Mutating an antibody Fv against a bacterial PilT domain protein

The starting design is an antibody Fv that sits on a mostly helical surface of a bacterial PilT domain protein. Its structures and the effects of its mutations come from a structural model, so they are plausible predictions that no experiment has checked.

Target sequence: MYAIDTNVLIRYIIEDDPEQAQKATEAIEQLTTEKQGFISCIVLCELNWVLKTAYKISKPERVATLQKVLSVPVFEIEQLDCCLKALRRYEKGKADFSDYLIQQIGEKHGYEILLTFDQKASRETGFQCPF

Starting design: VH: QVQLKQSGPGLVAPSQSLSITCTVSGFSLTKHDISWVRQPPGKGLEWLGVILVNGNTAYNSALKSRLTISKDNSKSQVFLKMNSLQSEDTARYYCASESFFFERMDYWGQGTSVTVSA VL: DVLMTQSPLSLPVSLGDQASISCRSSQSLLLPNGWYDLEWYLQKPGQSPKLLIYKAEYLDSGVPNRFSGSGSGTDFTLKISRVEAEDLGVYYCFQKLHLPYTFGGGTKLEIK

Computed backbone of the complex, before any changes:
Amino acid sequence: MYAIDTNVLIRYIIEDDPEQAQKATEAIEQLTTEKQGFISCIVLCELNWVLKTAYKISKPERVATLQKVLSVPVFEIEQLDCCLKALRRYEKGKADFSDYLIQQIGEKHGYEILLTFDQKASRETGFQCPF
Amino acid sequence: QVQLKQSGPGLVAPSQSLSITCTVSGFSLTKHDISWVRQPPGKGLEWLGVILVNGNTAYNSALKSRLTISKDNSKSQVFLKMNSLQSEDTARYYCASESFFFERMDYWGQGTSVTVSA
Amino acid sequence: DVLMTQSPLSLPVSLGDQASISCRSSQSLLLPNGWYDLEWYLQKPGQSPKLLIYKAEYLDSGVPNRFSGSGSGTDFTLKISRVEAEDLGVYYCFQKLHLPYTFGGGTKLEIK
């Protein structure tokens, strides 16, 4: 079993470096349901951010990518239920994916409100602007 | 850099079979679906079928009985076979790719011109 | 099969004009996530089709801002705010929600 780094996912998905893309593909496609790859919440948030800022990938493309990653049978997803709920909110909301995921994890631990300075996000359920 | 290069015959006798190969580079067929599209001279685009990343296929309803799409992931090749060609099958045939992750069909081959004549 | 109907079939313009092209589908193209699985292509003479717009409204990389897409459900529109010579050709809408995937019949944008 392996934990998967964000850059390995980026090379697998983007394929912009042929040598590293081939190695990432070989590593990921050797995974099985018995020998899974672990994907952390940090990796998911970093993946979305890198696709957005470095590769200029659109929101519908990033949502599709995240949904596909969360659905890969050979990946073990940290806090999968929180990730799925965060993604569903991200599809229709104006906050960033990471904000929804932080809010979902907090809610799971009994902390219902995420404090944020983002005025758009603060209007959504589960968010509040300080002051 | 992404490329889809097509090869195949330009002239085919009636009732014969057509085989076109689409060779891709710059991406893996395990991460991209490949569609086939044709365009008769002076007419619009007609979707023929798709082979998905998992190998499953779907075809144009009117042409389903005559079409076979297959691929070899290790050779980066996708194959279109069409049987029982008629003059109406004269067209330019394209392969096009869609990223499994991004869900848009953004790369096209240059096309293969196929003429069916006696 | 989903029928894709484009209008007009031919759209003669002068350079600098605004152009508007309609596409109607016989079934809804609404995805569960609230987007529409509709694409717009431009085919210039002698060239392969090129993607302009995906998910009804998002411009492909490198497509000028004078292009825009809109619509919902079954009715979709592509607009060009100021037509340039490089915009001339045949425009196709394409749905890829319902198998088999289907193209519209095309709209030829040409000089008067």

Binder residues carry the prefix H: for the heavy chain or L: for the light chain, and target residues have no prefix. Numbering runs sequentially along each chain instead of following an antibody scheme.

CDR-H3 occupies the middle of the interface, where H:F100, H:F101 and H:F102 lie against the target and H:E103 and H:R104 form salt bridges with K68 and E61. To one side, CDR-H1 meets Y12, E15, T25 and E29 through H:S28, H:T30 and H:K31. To the other, the light chain covers the stretch from S58 to V63 and reaches E91. Each round makes one mutation in the best design so far and is judged against that design.

Round 1. H:E103I replaces a CDR-H3 glutamate that rests against A64 and forms a salt bridge with K68. The mutation is computed to be strongly unfavorable and is discarded. The model no longer places the Fv on the target with confidence, so new contacts cannot be read. Isoleucine might suit the small, nonpolar A64, but it cannot pair with a lysine, and the missing charge is a likely cause.

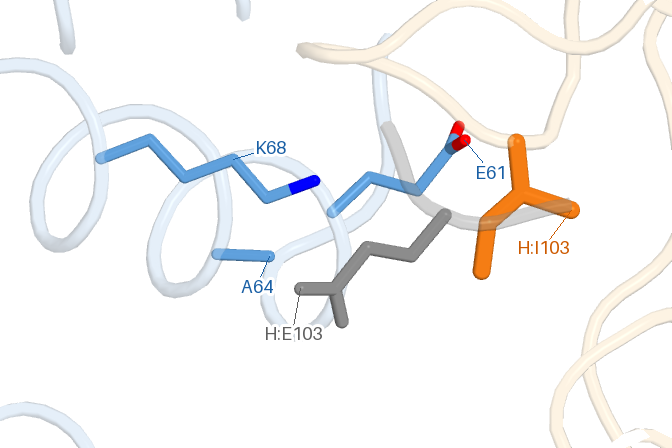
H:E103I near E61, A64 and K68, with the old side chain in gray, the new one in orange and target residues in blue. Each close-up shows one of several predicted models, with close polar atoms joined by dashes; a bond that most other predictions lack is treated as absent in the text.

Round 2. H:R104Y changes the next residue, an arginine that lies along E61 and pairs with its carboxylate. This is computed to be highly unfavorable, and arginine stays. The variant has no dependable bound position. Tyrosine can donate a hydrogen bond but has no positive charge, which suggests that E61 needs a compensating charge here when the binder covers it.

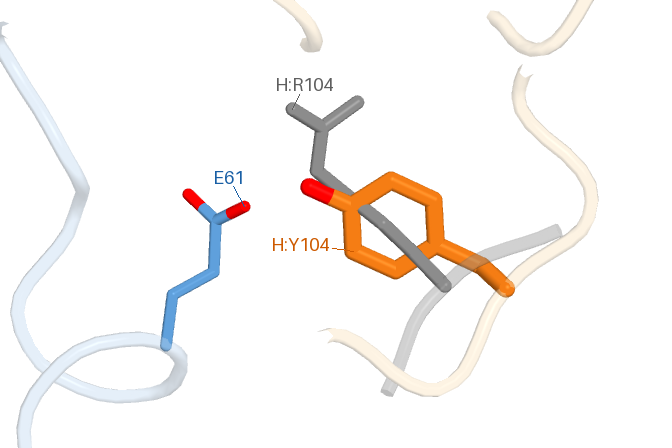
H:R104Y beside E61, with the variant overlaid on the earlier design's pose.

Round 3. L:Y58I alters a CDR-L2 tyrosine that packs against P60. The change is computed to be strongly unfavorable and is dropped. How the variant would sit is uncertain. Aromatic rings stack well on proline, and a branched isoleucine, although hydrophobic, probably cannot supply the same flat face.

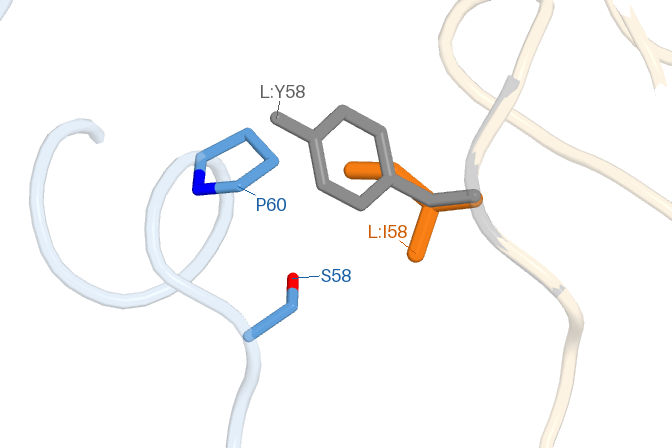
L:Y58I near S58 and P60, with the variant superimposed on the earlier design's pose.

Round 4. H:F101Y adds a hydroxyl to a CDR-H3 phenylalanine that contacts Y12, I13, T65 and K68 while its backbone hydrogen-bonds to T65. The result is computed to be unfavorable, so phenylalanine remains. Tyrosine keeps all of these contacts, and they offer no direct explanation. One possibility is that the hydroxyl gives up contact with water without finding a partner on the target.

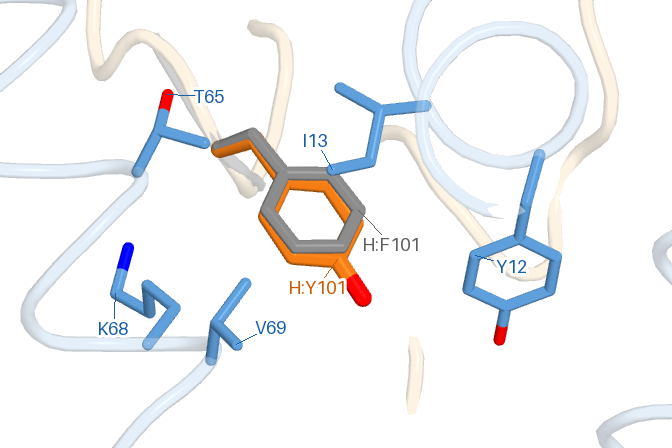
H:F101Y among Y12, I13, T65, K68 and V69.

Round 5. L:Y54R mutates a framework tyrosine that hydrogen-bonds to S58 and E61 and also packs against E61. It is computed to be unfavorable and is not kept. Arginine retains the bond to S58 and the packing, and forms a salt bridge with E61. Elsewhere, H:H32 gains a hydrogen bond to E15 and L:N33 gains one to E91, but L:D60 comes close to the like-charged E61. That repulsion may offset the gains, and a second arginine may add little at a glutamate already paired with H:R104.

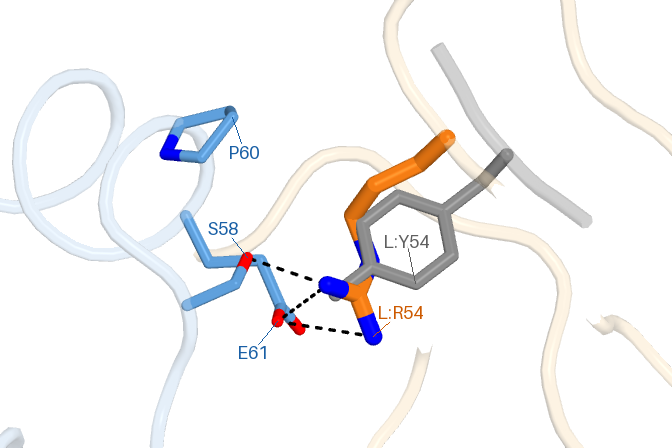
L:Y54R beside S58, P60 and E61.

Round 6. H:F100Y modifies a CDR-H3 phenylalanine that lies against K68 and hydrogen-bonds to it through the backbone. This mutation is computed to be unfavorable, and the design is left as it is. Both interactions with K68 survive, and H:H32 picks up a hydrogen bond to E15. The contacts do not account for the penalty.

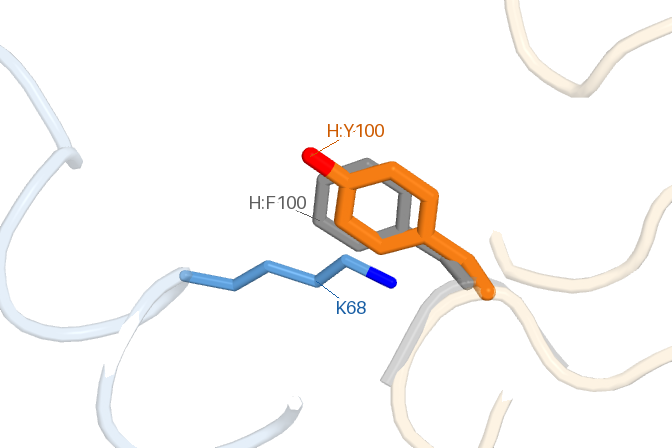
H:F100Y next to K68.

Round 7. H:F102Y affects the CDR-H3 ring that nestles among I13, I14, I57 and E61. It is computed to be very unfavorable and is set aside. No reliable arrangement of the complex emerges. Three isoleucines make this a distinctly hydrophobic site, which probably has neither the room nor the polarity for an added hydroxyl.

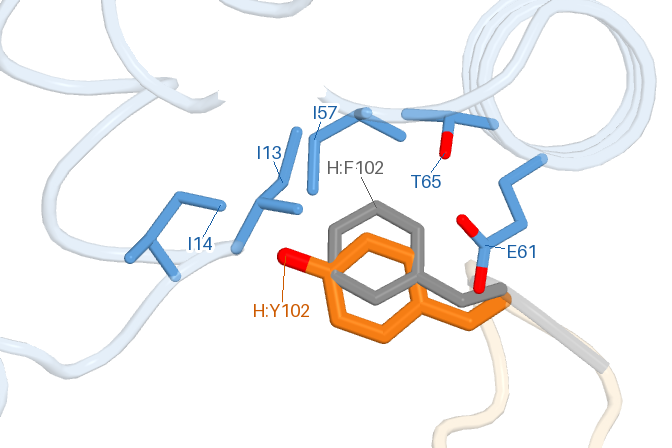
H:F102Y among I13, I14, I57, E61 and T65.

Round 8. H:F101E puts a glutamate in place of the ring that contacts Y12, I13, T65 and K68. The substitution is computed to be strongly unfavorable, and H:F101 is retained. The model cannot settle on a binding mode. Although K68 is nearby, glutamate removes a broad nonpolar surface and would bring a charge up against Y12 and I13. Together with round 4, this suggests a site that prefers a ring with no polar group.

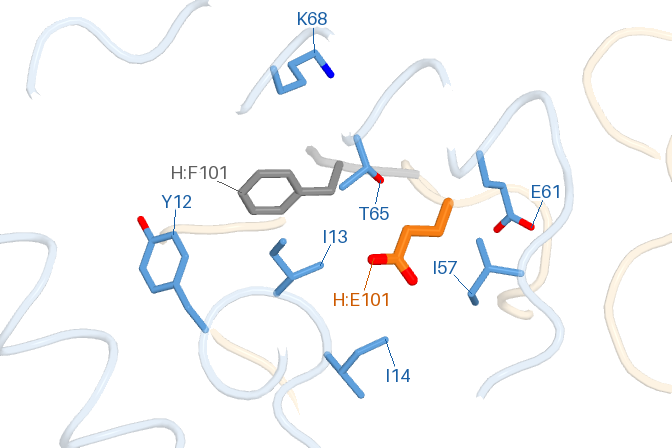
H:F101E overlaid on the earlier design's pose, with Y12, I13, I14, I57, E61, T65 and K68.

Round 9. H:G26N adds a side chain to a CDR-H1 glycine that only grazes E15. The effect is computed to be unfavorable, so glycine stays. Asparagine makes equally marginal contact with E15, leaving the result unexplained at the interface. Glycine may allow a backbone shape that helps this loop sit properly.

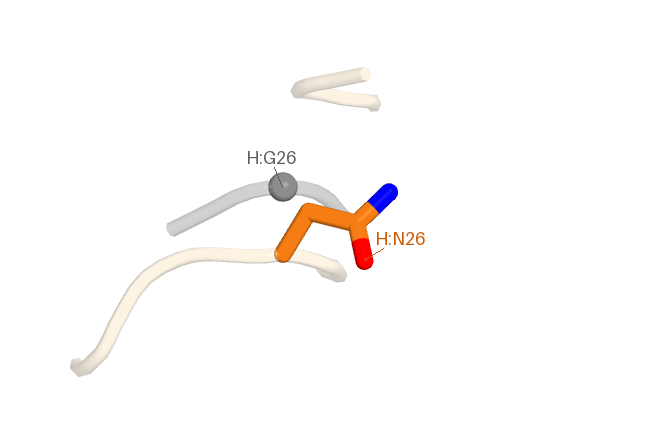
H:G26N, with no target residue near enough to be drawn.

Round 10. L:W35L shrinks a CDR-L1 tryptophan that spans K59, P60 and V63. This is computed to be strongly unfavorable and is rejected. Leucine reaches only P60. In CDR-H3, H:F101 loses its backbone-to-backbone hydrogen bond with T65 and H:E103 loses its packing on A64, while in CDR-H1 H:H32 gains a hydrogen bond to E15. The broad indole ring seems to cover a surface that leucine cannot, and it may help seat the rest of the Fv.

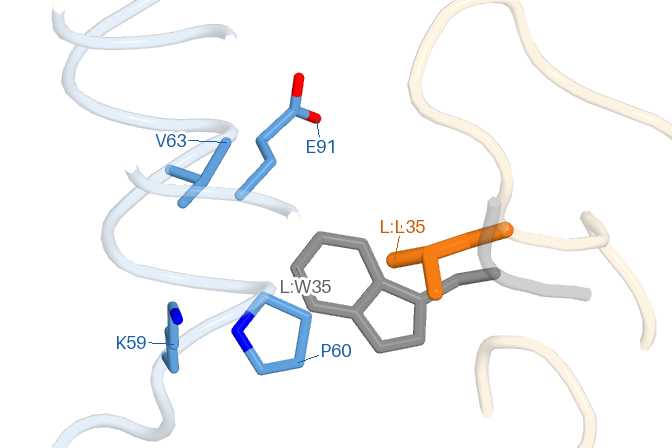
L:W35L near K59, P60, V63 and E91.

Round 11. L:N33T exchanges a CDR-L1 asparagine that packs against E91 for threonine. The mutation is computed to be favorable, and the variant becomes the best design so far. Threonine packs against the same glutamate and adds no new contact, so the source of the gain is unclear. Its compact, branched side chain may fit this edge better or steady the loop that carries L:W35.

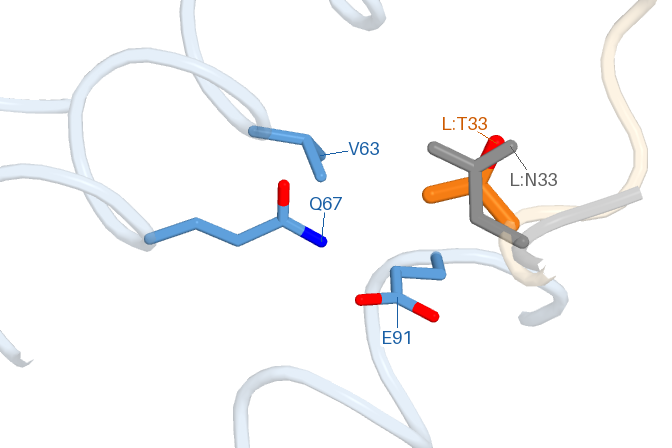
L:N33T near V63, Q67 and E91.

Round 12. L:Y58F removes the hydroxyl from the tyrosine that rests on P60. The change is computed to be roughly neutral, and tyrosine is kept. Phenylalanine packs against P60 as well. Read alongside the isoleucine of round 3, this points to the aromatic ring as the useful feature and the hydroxyl as dispensable.

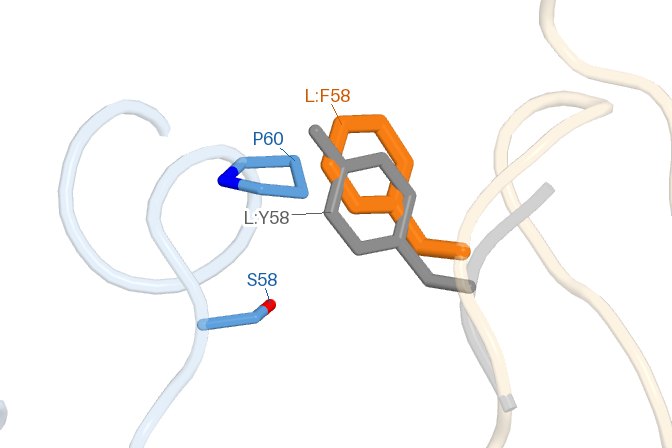
L:Y58F beside S58 and P60.

Round 13. H:N54D introduces a negative charge at a CDR-H2 asparagine that has no consistent contact with the target. It is computed to be favorable and joins L:N33T in the best design so far. Aspartate has no consistent contact either, so the interface does not explain the gain. An indirect effect on loop shape or local electrostatics is possible.

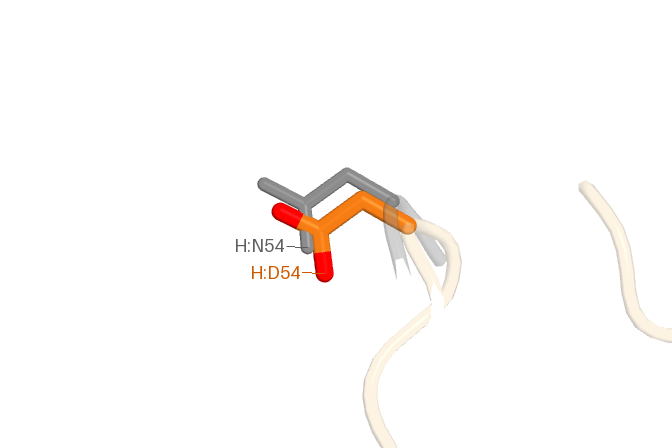
H:N54D, with no target residue within drawing range.

Round 14. H:F100Q substitutes a flexible polar side chain for the ring that lies against K68 and whose backbone hydrogen-bonds to it. The outcome is computed to be highly unfavorable, and phenylalanine stays. Glutamine still packs against K68, but the backbone hydrogen bond disappears, as does the salt bridge from H:E103. The ring probably helps hold the loop and the lysine in register. Tyrosine preserves those interactions in round 6 yet still fares worse than phenylalanine, so a ring alone is apparently not the whole requirement.

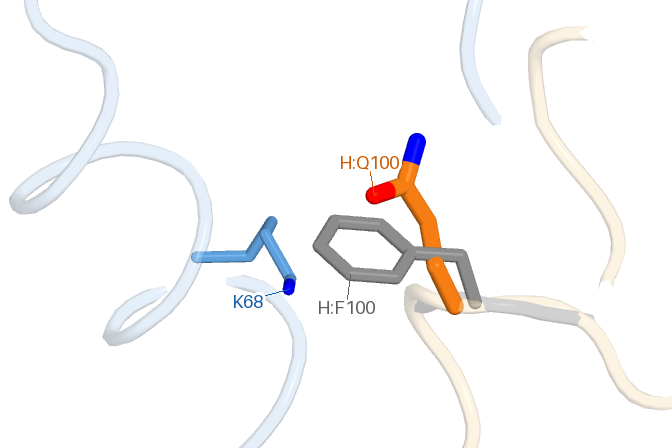
H:F100Q next to K68.

Round 15. L:W35L is tried again, now in the design carrying L:N33T and H:N54D, where the tryptophan still covers K59, P60 and V63. It is computed to be strongly unfavorable and is discarded. This time leucine only brushes P60. A similar loss in both backgrounds supports the inference that this position needs a large side chain.

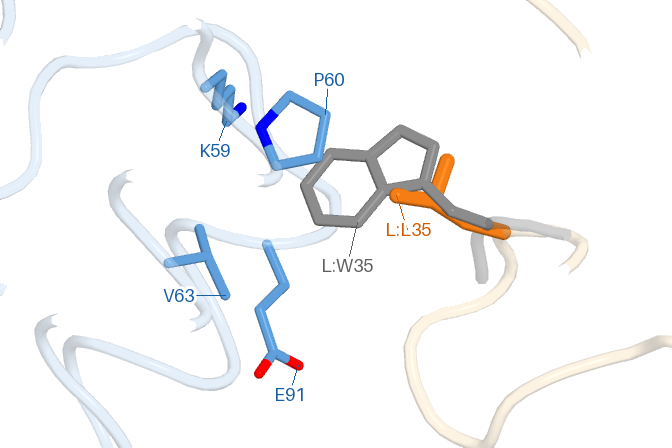
L:W35L in the updated design, near K59, P60, V63 and E91.

Round 16. H:D33H replaces a CDR-H1 aspartate that makes no lasting contact with the target. The mutation is computed to be favorable and is carried forward. Histidine makes no lasting contact either, so any reason is speculative. Removing an acid may help near a surface bearing E15, E29 and E61, but round 13 gains by adding one, so net charge alone is an unlikely explanation.

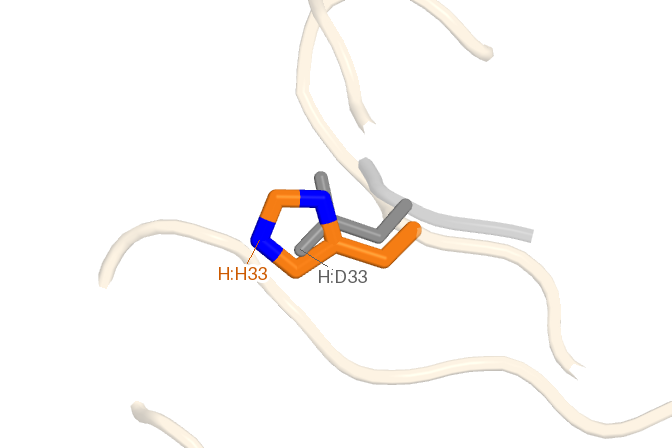
H:D33H, with no target residue close enough to be shown.

The best design overall carries L:N33T, H:N54D and H:D33H. Relative to the start, it is computed to be strongly favorable, and its interface is predicted with confidence. The central contacts are largely those of the starting design, although the hydrogen bond from H:T30 to E29 and the backbone-to-backbone bond from H:F101 to T65 no longer appear.

Final design: VH: QVQLKQSGPGLVAPSQSLSITCTVSGFSLTKHHISWVRQPPGKGLEWLGVILVDGNTAYNSALKSRLTISKDNSKSQVFLKMNSLQSEDTARYYCASESFFFERMDYWGQGTSVTVSA VL: DVLMTQSPLSLPVSLGDQASISCRSSQSLLLPTGWYDLEWYLQKPGQSPKLLIYKAEYLDSGVPNRFSGSGSGTDFTLKISRVEAEDLGVYYCFQKLHLPYTFGGGTKLEIK

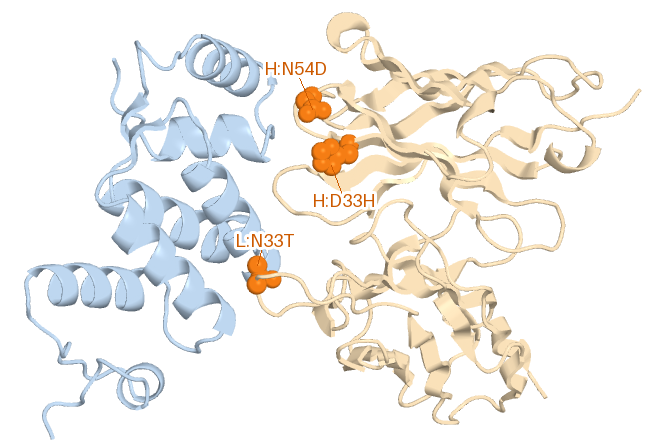
The whole final complex, with the target in pale blue, the binder in pale orange and the side chains that differ from the start as orange spheres.

For this target, the predictions favor a nonpolar, aromatic center supported by matched charges. Phenylalanine is preferred at H:F102 among I13, I14 and I57, at H:F101 against Y12, I13 and T65, and at H:F100 beside K68. The acid at H:E103 pairs with K68, and the base at H:R104 pairs with E61. On the light chain, the model favors the large ring of L:W35 across K59, P60 and V63, either tyrosine or phenylalanine at position L:58 over P60, and the hydrogen-bonding L:Y54 beside S58 and E61. H:S28 and H:K31 hold the E15 side throughout, though no round tests them.

The predictions argue against adding hydroxyls or other polar groups to the CDR-H3 rings, neutralizing either salt bridge, trading the light-chain rings for aliphatic side chains, placing arginine at L:Y54, or putting asparagine at H:G26. They favor keeping that core intact and making changes around it, with threonine at L:33 beside E91, and aspartate at H:54 and histidine at H:33 just outside direct contact with the target.